Reading the interface between a minibinder and Cas2

The starting design is a helical minibinder of 89 residues, set against Cas2, a bacterial CRISPR-associated endoribonuclease. Every structure here is a computed model, and every verdict on binding is a prediction drawn from the modelled interface, with nothing measured.

Target sequence: MFVVIAYDIEDDKRRNKVFKVLKNFGQWMQFSVFECNITKEQFFRLSRSLEKLINPEHDSIRYYFLCETCVKKVIRVGGVKVRDESMFIV

Starting binder: SSRMNRFLRQGLDAMKSKYAKGDTKAVRKQAKRMLKTARKDYGVDPKKSKKLLKRFKKYLKKAKGDPDFYLHQLEQFVEMLKKLINEAN

Here is the predicted structure of the unmutated complex.
Amino acid sequence: MFVVIAYDIEDDKRRNKVFKVLKNFGQWMQFSVFECNITKEQFFRLSRSLEKLINPEHDSIRYYFLCETCVKKVIRVGGVKVRDESMFIV
Amino acid sequence: SSRMNRFLRQGLDAMKSKYAKGDTKAVRKQAKRMLKTARKDYGVDPKKSKKLLKRFKKYLKKAKGDPDFYLHQLEQFVEMLKKLINEAN
Repeated sequence: MFVVIAYDIEDDKRRNKVFKVLKNFGQWMQFSVFECNITKEQFFRLSRSLEKLINPEHDSIRYYFLCETCVKKVIRVGGVKVRDESMFIV
Repeated sequence: SSRMNRFLRQGLDAMKSKYAKGDTKAVRKQAKRMLKTARKDYGVDPKKSKKLLKRFKKYLKKAKGDPDFYLHQLEQFVEMLKKLINEAN
């Protein structure tokens, strides 16, 4: 399944934990947006992990499930230049 | 506003450029300059500005060796600064 995950997390510590979890399941796109191509079982584990991390009074997570035909229609403009890891050799 | 958005975009781009050159001290210096401008030109509370800078520096240190996490922190800094500017206006 393909799921776009957007989050708005108030606390820095919680937000960074959410980011680290999401890195195990998908690709960071920009800001607070991930794209995940995962199994239904993986999504269940992911969503339960995120629910344990967030504070519902201050945080939100949105899951946008895309069908195969909708995934093919996704258009991504700009934003990829800074993610070229070869540019960060120090 | 378009002026505020341009200020924030230019600052983010500058920090990303400095990071790409490996100059992490310049990233922090740019963030300090952005916060100075936010206090002077947008009325951001000095205590909140200082707190944001402290948290930003803490997480940049933790992001060493993780480019995606580092870039995520730069973008979150700008988003939090935007919130502070909106609160002040």

The binder presents mainly its fourth helix to a site built from a target helix, strands and loops. In the middle, binder H72 lies against target Y7, F19 and W28 and hydrogen bonds to Y7 and the backbone of F31. Around it, binder F69, L71, E75 and E79 cover more of this largely aromatic surface, while Q73 and Q76 hydrogen bond to target N16 and R15. Salt bridges join binder D68 to target K23 and binder R55 to target D12.

Each candidate is made from the current lead, the best design so far, and compared with it. Swaps always refer to binder residues, and the starting design is the first lead.

What happens with Q76L? Binder Q76 rests against target R15 and hydrogen bonds to it.

Result: The candidate is predicted to bind about as tightly as the lead, and the swap is not kept. L76 touches target D12 and R15 but cannot make the hydrogen bond. The binder shifts, and its E79 gains a salt bridge to target R15 while its H72 trades contacts with target W28 and F31 for a bond to N16. Gains and losses probably cancel.

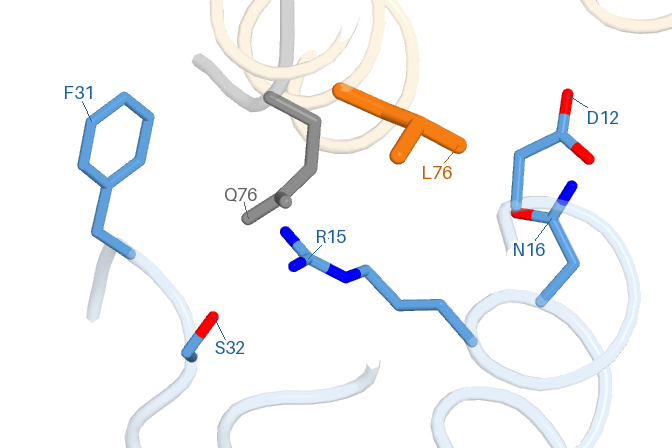
Q76L near target D12, R15 and F31, with the old side chain in gray, the new one in orange and target residues in blue. Throughout, dashed lines are the polar contacts of just the one model drawn; the text goes by what most predictions agree on, which may be fewer bonds.

How does H72D fare? Binder H72 sits among target Y7, F19 and W28, bonding to Y7 and the F31 backbone.

Result: This swap is predicted to destabilize the complex and is dropped. The model cannot place the binder reliably, so its new contacts are unknown. Aspartate is short and charged, and is probably a poor substitute for a ring among aromatic neighbors.

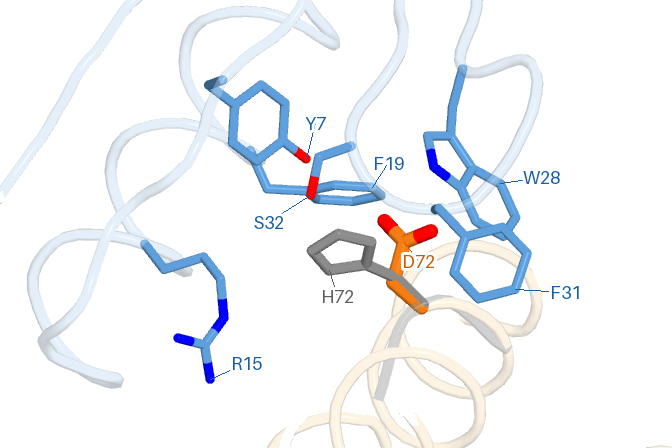
H72D laid onto the earlier design's pose, with target Y7, F19, W28 and F31.

What does D68S do? Binder D68 forms a salt bridge with target K23 and touches W28.

Result: Predicted binding is essentially unchanged, and the lead stands. S68 hydrogen bonds to target K23 and still touches W28, while nearby binder D66 takes up a salt bridge to K23. A neighbor may be making up for the charge that was removed.

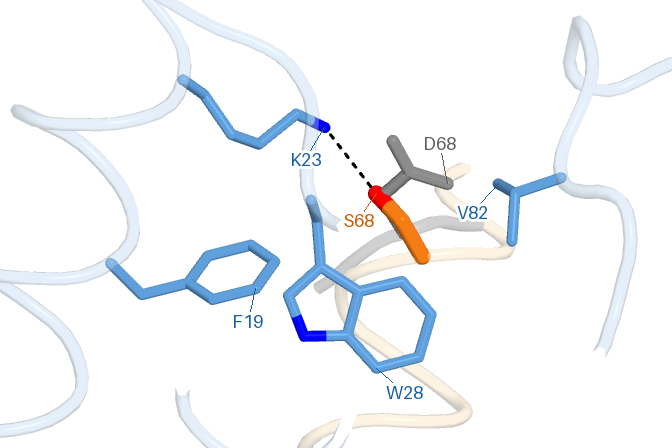
D68S beside target F19, K23 and W28.

What follows from K16R together with H72S? Binder K16 touches target V82, and binder H72 occupies the aromatic center of the site.

Result: The pair is predicted to bind more weakly, with no dependable pose, and neither swap is kept. Losing the ring at 72 is a plausible cause, in line with H72D, but K16R is never tried alone and may contribute.

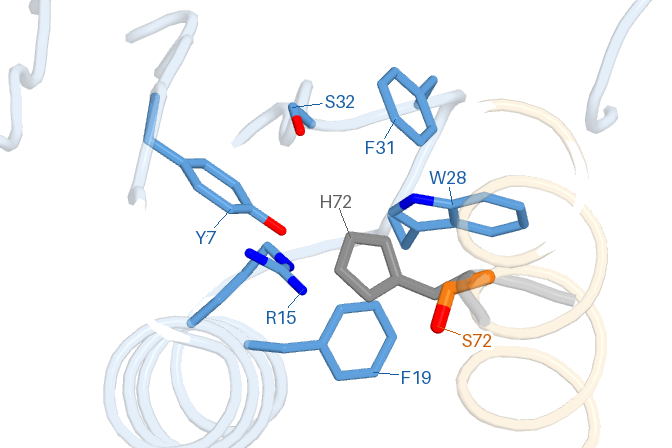
H72S among target Y7, F19, W28 and F31.

What is the effect of Y19F? Binder Y19, on the first helix, has no consistent contact with the target.

Result: The complex is predicted to be about as stable as before, so the lead keeps its tyrosine. The phenylalanine makes no lasting contact either, and the lost hydroxyl apparently had no role at the interface.

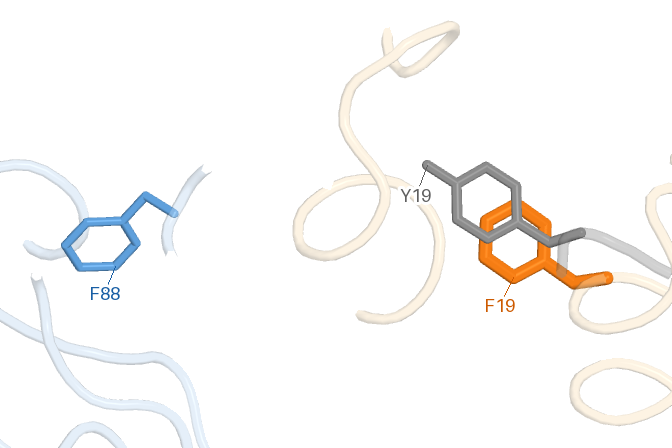
Y19F, shown with target F88.

What about A20I? Binder A20 is also on the first helix and makes no regular contact with Cas2.

Result: Binding is predicted to stay level, and the swap is set aside. Isoleucine offers more nonpolar surface, but the model finds no stable partner for it on the target.

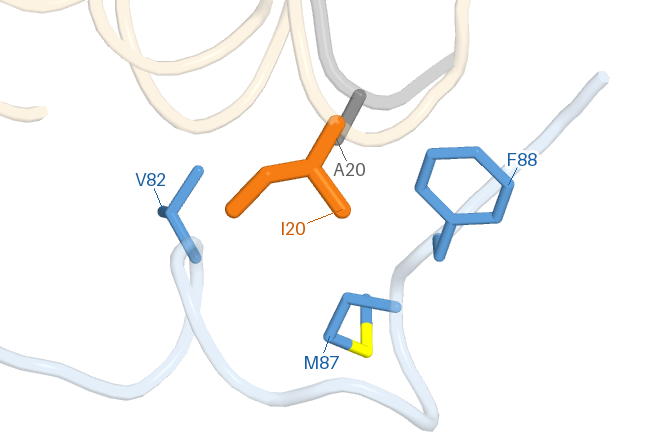
A20I with target V82, M87 and F88.

How does A20W compare? It puts the largest side chain in place of the same alanine, which does not engage the target.

Result: This candidate is also predicted to bind much like the lead and is not kept. Even tryptophan forms no persistent contact, which suggests that position 20 lies outside the working interface.

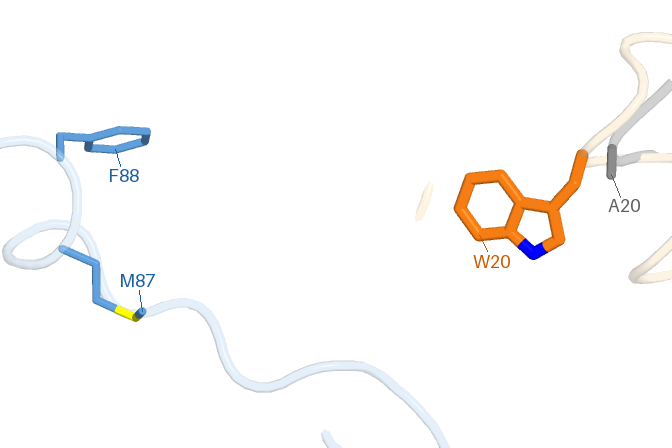
A20W with target M87 and F88.

What comes of combining R55Q and D68N? Binder R55 makes a salt bridge with target D12, and binder D68 makes one with target K23 while touching W28.

Result: Together the swaps are predicted to destabilize the complex, and both are discarded. The binder's placement becomes uncertain. Since D68S shows that the charge at 68 can be spared, the loss of R55, or of both bridges at once, is the likelier cause, though neither swap is isolated.

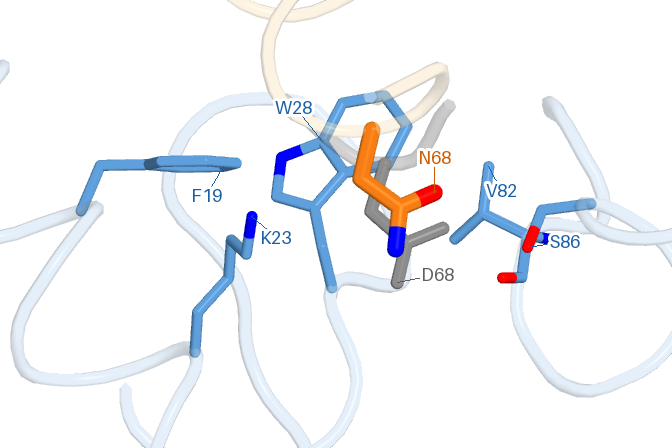
D68N near target F19, K23 and W28.

What happens with D68Y? An aromatic ring replaces the binder aspartate that pairs with target K23 and touches W28.

Result: No clear change in binding is predicted, and the lead remains. Y68 lies against target W28 and R83, and binder D66 again picks up the bridge to K23. The pose moves, and binder H72 loses its contacts with target W28 and the F31 backbone while gaining a bond to N16. Whatever the ring adds seems to be offset by this rearrangement.

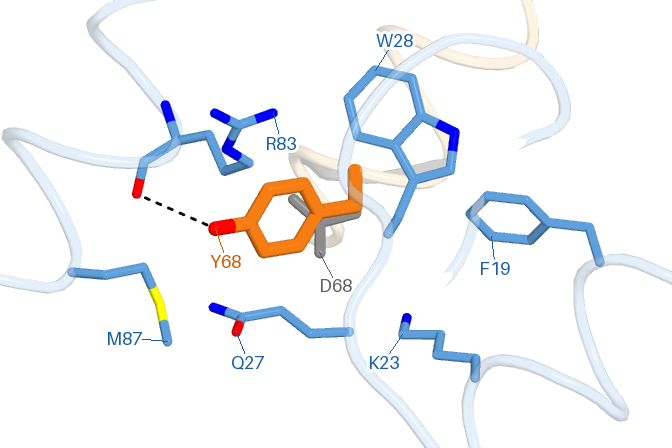
D68Y with target K23, W28 and R83.

What does L71G do? Binder L71 lies against target W28 and F88.

Result: Predicted stability is about the same, and the swap is not carried forward. G71 only grazes target W28, and elsewhere binder H72 loses its bond to the F31 backbone while binder Q76 gains contact with target D12. Removing a whole side chain at so little cost suggests that L71 bears little of the load.

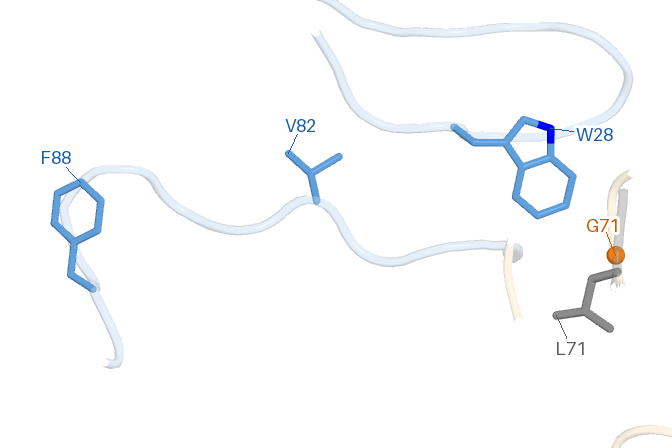
L71G beside target W28, V82 and F88.

How does H72Y fare? The binder histidine touches target Y7, F19 and W28 and hydrogen bonds to Y7 and the F31 backbone.

Result: The candidate is predicted to bind more tightly and becomes the current lead. Y72 keeps a hydrogen bond to target Y7 and lies against F19, W28 and F31, although the backbone bond is gone. A larger ring that still carries a polar group probably fills this aromatic site better, which also fits the weaker predictions for the candidates with aspartate or serine here.

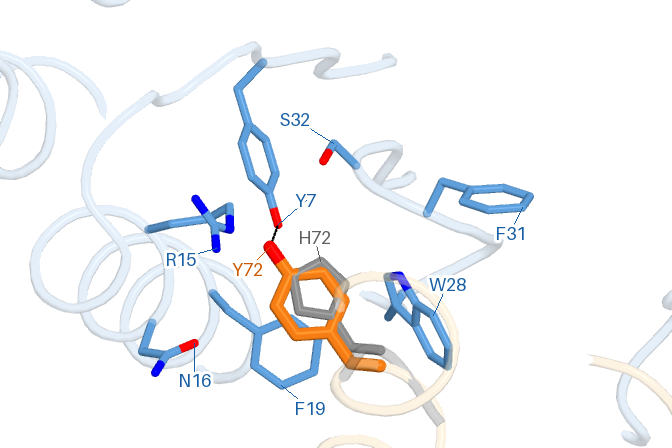
H72Y among target Y7, F19, W28 and F31.

What is the effect of F69L on this lead? Binder F69 covers N16, F19 and K20 on the target helix.

Result: Weaker binding is predicted, and F69 stays. No trustworthy pose emerges to show what the leucine touches. It is nonpolar too, so the likely shortfall is size and shape: a broad, flat ring can cover more of the helix.

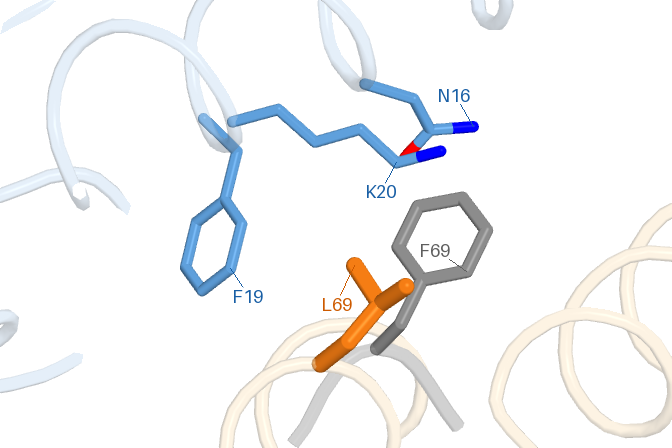
F69L against target N16, F19 and K20.

What about D68E? In the current lead, binder D68 touches target K23 and W28 and forms a salt bridge with K23.

Result: The swap is predicted to stabilize the complex greatly, and it joins H72Y in the new lead. E68 has the same partners as the aspartate, so its own contacts do not explain the gain. The differences lie elsewhere: binder Q76 now hydrogen bonds to target S32 and the F31 backbone, and binder L12 touches target F31 while binder Y72 no longer does. The extra methylene may let the salt bridge hold while the helix seats more favorably, something neither serine nor tyrosine achieved in the starting design.

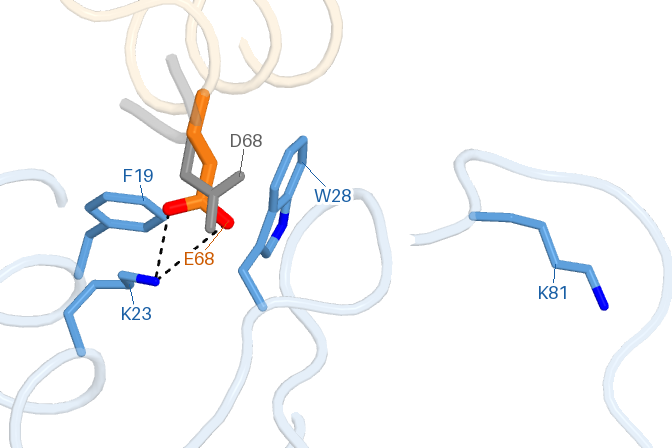
D68E with target F19, K23 and W28.

What does F69Q do? Binder F69 now rests on target N16 and F19.

Result: This candidate is predicted to bind far more weakly and is dropped. The model cannot settle on a placement for it. Glutamine is flexible and polar, and probably cannot replace a ring against target F19. With both leucine and glutamine falling short, position 69 appears to need a large aromatic face.

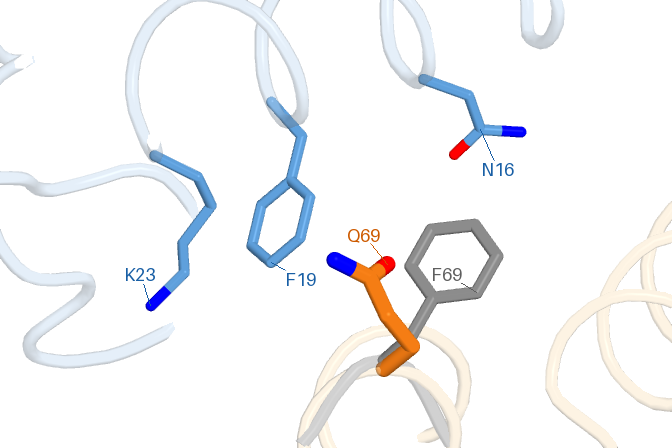
F69Q laid onto the earlier design's pose, with target N16, F19 and K23.

What follows from Y72F together with E75W? Binder Y72 bonds to target Y7 and touches F19 and W28, while binder E75 lies on target W28 and F31 and bonds to the F31 backbone.

Result: The two swaps are predicted to destabilize the complex, and the lead is unchanged. F72 touches target R15, F19 and W28 but has no hydroxyl for Y7, and W75 keeps only the contact with F31. The binder shifts, and its Q76 also loses hold of the F31 backbone, though it gains a bond to target N16. The lost hydrogen bonds probably matter, but the cost cannot be assigned to either swap alone.

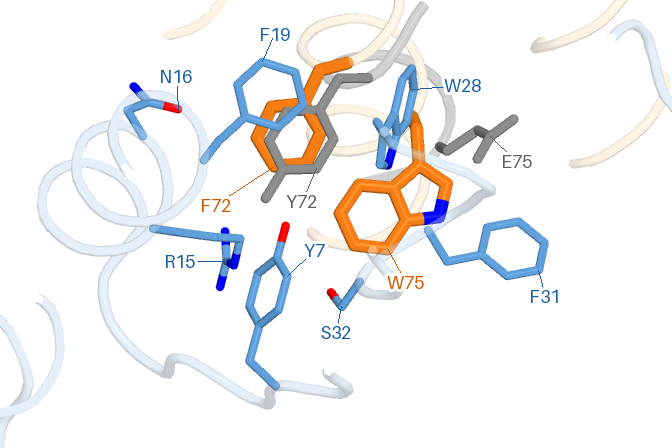
Y72F and E75W with target Y7, F19, W28 and F31.

How does K21R fare? Binder K21, on the first helix, has no regular partner on the target.

Result: The swap is predicted to leave binding about where it was, and it is not kept. Arginine preserves the charge and likewise stays out of contact, so there is little for it to change.

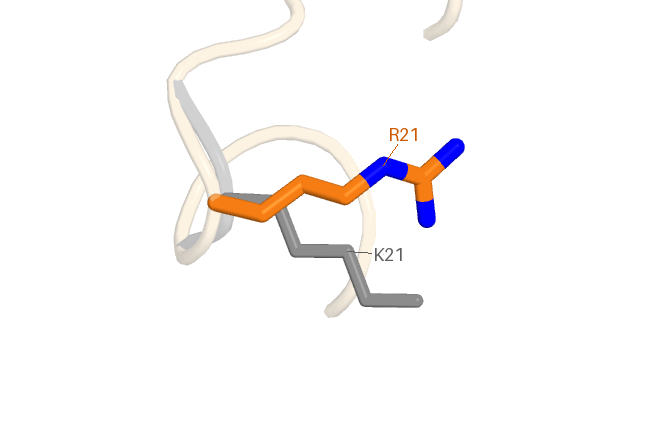
K21R with the old binder laid onto the new pose, and no target residue near enough to be drawn.

What happens with K83Q? In the current lead, binder K83, toward the end of the fourth helix, forms a salt bridge with target D8.

Result: A large loss of stability is predicted, so the lysine stays. Q83 makes no lasting contact with the target. Binder M80 also loses contact with target R15, and binder R55 ends up close to that same arginine, positive against positive. The bridge to D8 probably anchors this end of the helix.

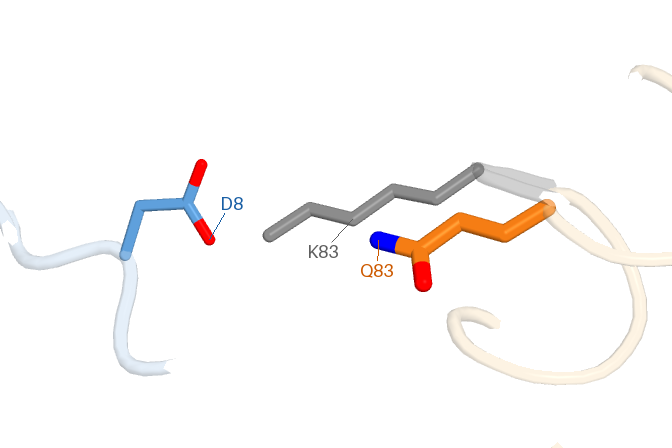
K83Q and target D8.

What comes of combining E68Y and E79L? Binder E68 touches target K23 and W28 and forms a salt bridge with K23, while binder E79 touches target F31 and hydrogen bonds to S32.

Result: The candidate is predicted to bind much more weakly, and both swaps are rejected. Y68 spreads over target F19, K23, W28, R83, D84, E85 and F88 and bonds to the backbone of W28 and R83, but the salt bridge is gone. L79 keeps the contact with target F31 and loses the bond to S32. Like charges also approach each other, binder K16 near target R83 and binder D66 near target E85. The wider contact apparently does not repay these costs, though the swaps cannot be judged separately. Tyrosine at 68 earlier only matched aspartate, so it may well fall short of glutamate.

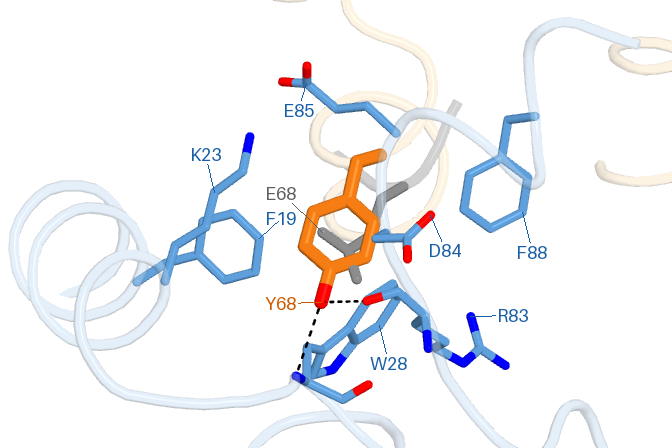
E68Y with target F19, K23, W28, R83, E85 and F88.

What is the effect of Y59N together with M80Q? Binder Y59, on the third helix, rests against target D12 and N16, and binder M80 against target R15.

Result: The pair is predicted to stabilize the complex, and both swaps enter the lead. The pose shifts, with N59 hydrogen bonding to target D12 and N16 and Q80 only brushing D12 and R15. A small amide plausibly suits this polar stretch of the target better than a bulky ring, but neither swap is tested alone, so the credit belongs to the pair.

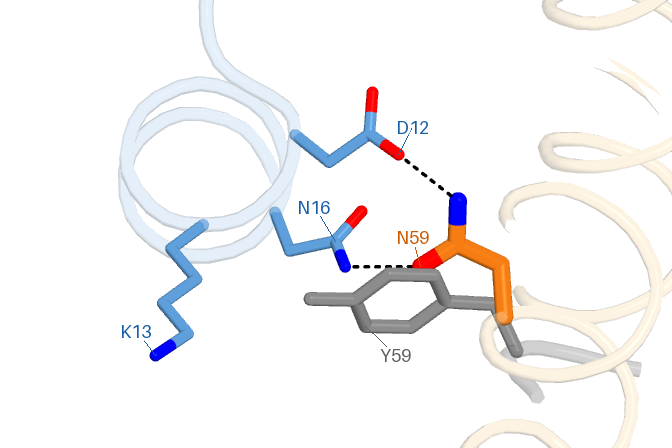
Y59N beside target D12, K13 and N16.

That candidate is the best design overall. It carries Y59N, D68E, H72Y and M80Q, is predicted to bind far more tightly than the starting design, and has a confidently modelled interface.

Final binder: SSRMNRFLRQGLDAMKSKYAKGDTKAVRKQAKRMLKTARKDYGVDPKKSKKLLKRFKKNLKKAKGDPEFYLYQLEQFVEQLKKLINEAN

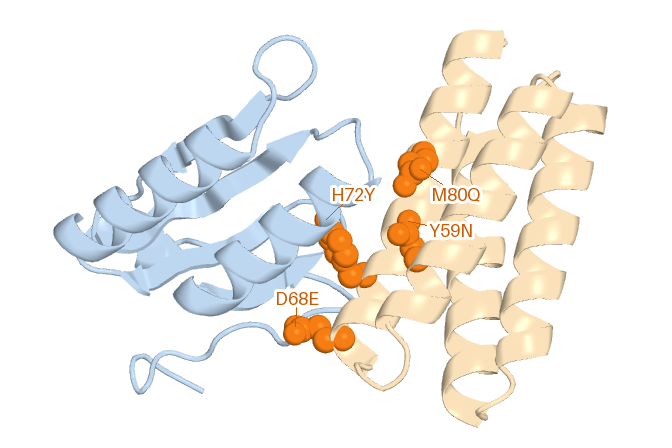
The whole final complex, with the target in pale blue, the binder in pale orange and the side chains that differ from the start as orange spheres.

For this site on Cas2, the predictions favor a helix with an aromatic center and well-matched polar groups around it. Binder position 72 does best with tyrosine, whose ring meets target F19 and W28 and whose hydroxyl can bond to Y7. Position 69 favors phenylalanine against the target helix. On either side, the models favor glutamate at 68, reaching target K23, and lysine at 83, pairing with target D8.

The final model also uses binder E75 and Q76 to bond to the target F31 backbone, E79 to cover F31, Q73 and N59 to bond to target N16, and R55 and N59 to engage target D12. The evidence for these individual positions is thinner, since they were changed only in pairs, changed with little effect in the starting design, or left untested.

The predictions argue against smaller or nonaromatic side chains at 69 and 72 and against removing the charge at 83. They also caution against trading salt bridges and hydrogen bonds for bulk, especially where like charges are brought together. The swaps tried at binder positions 19, 20, 21 and 71 make little predicted difference, so the modelled gains lie in the fit of side chains that already face the site.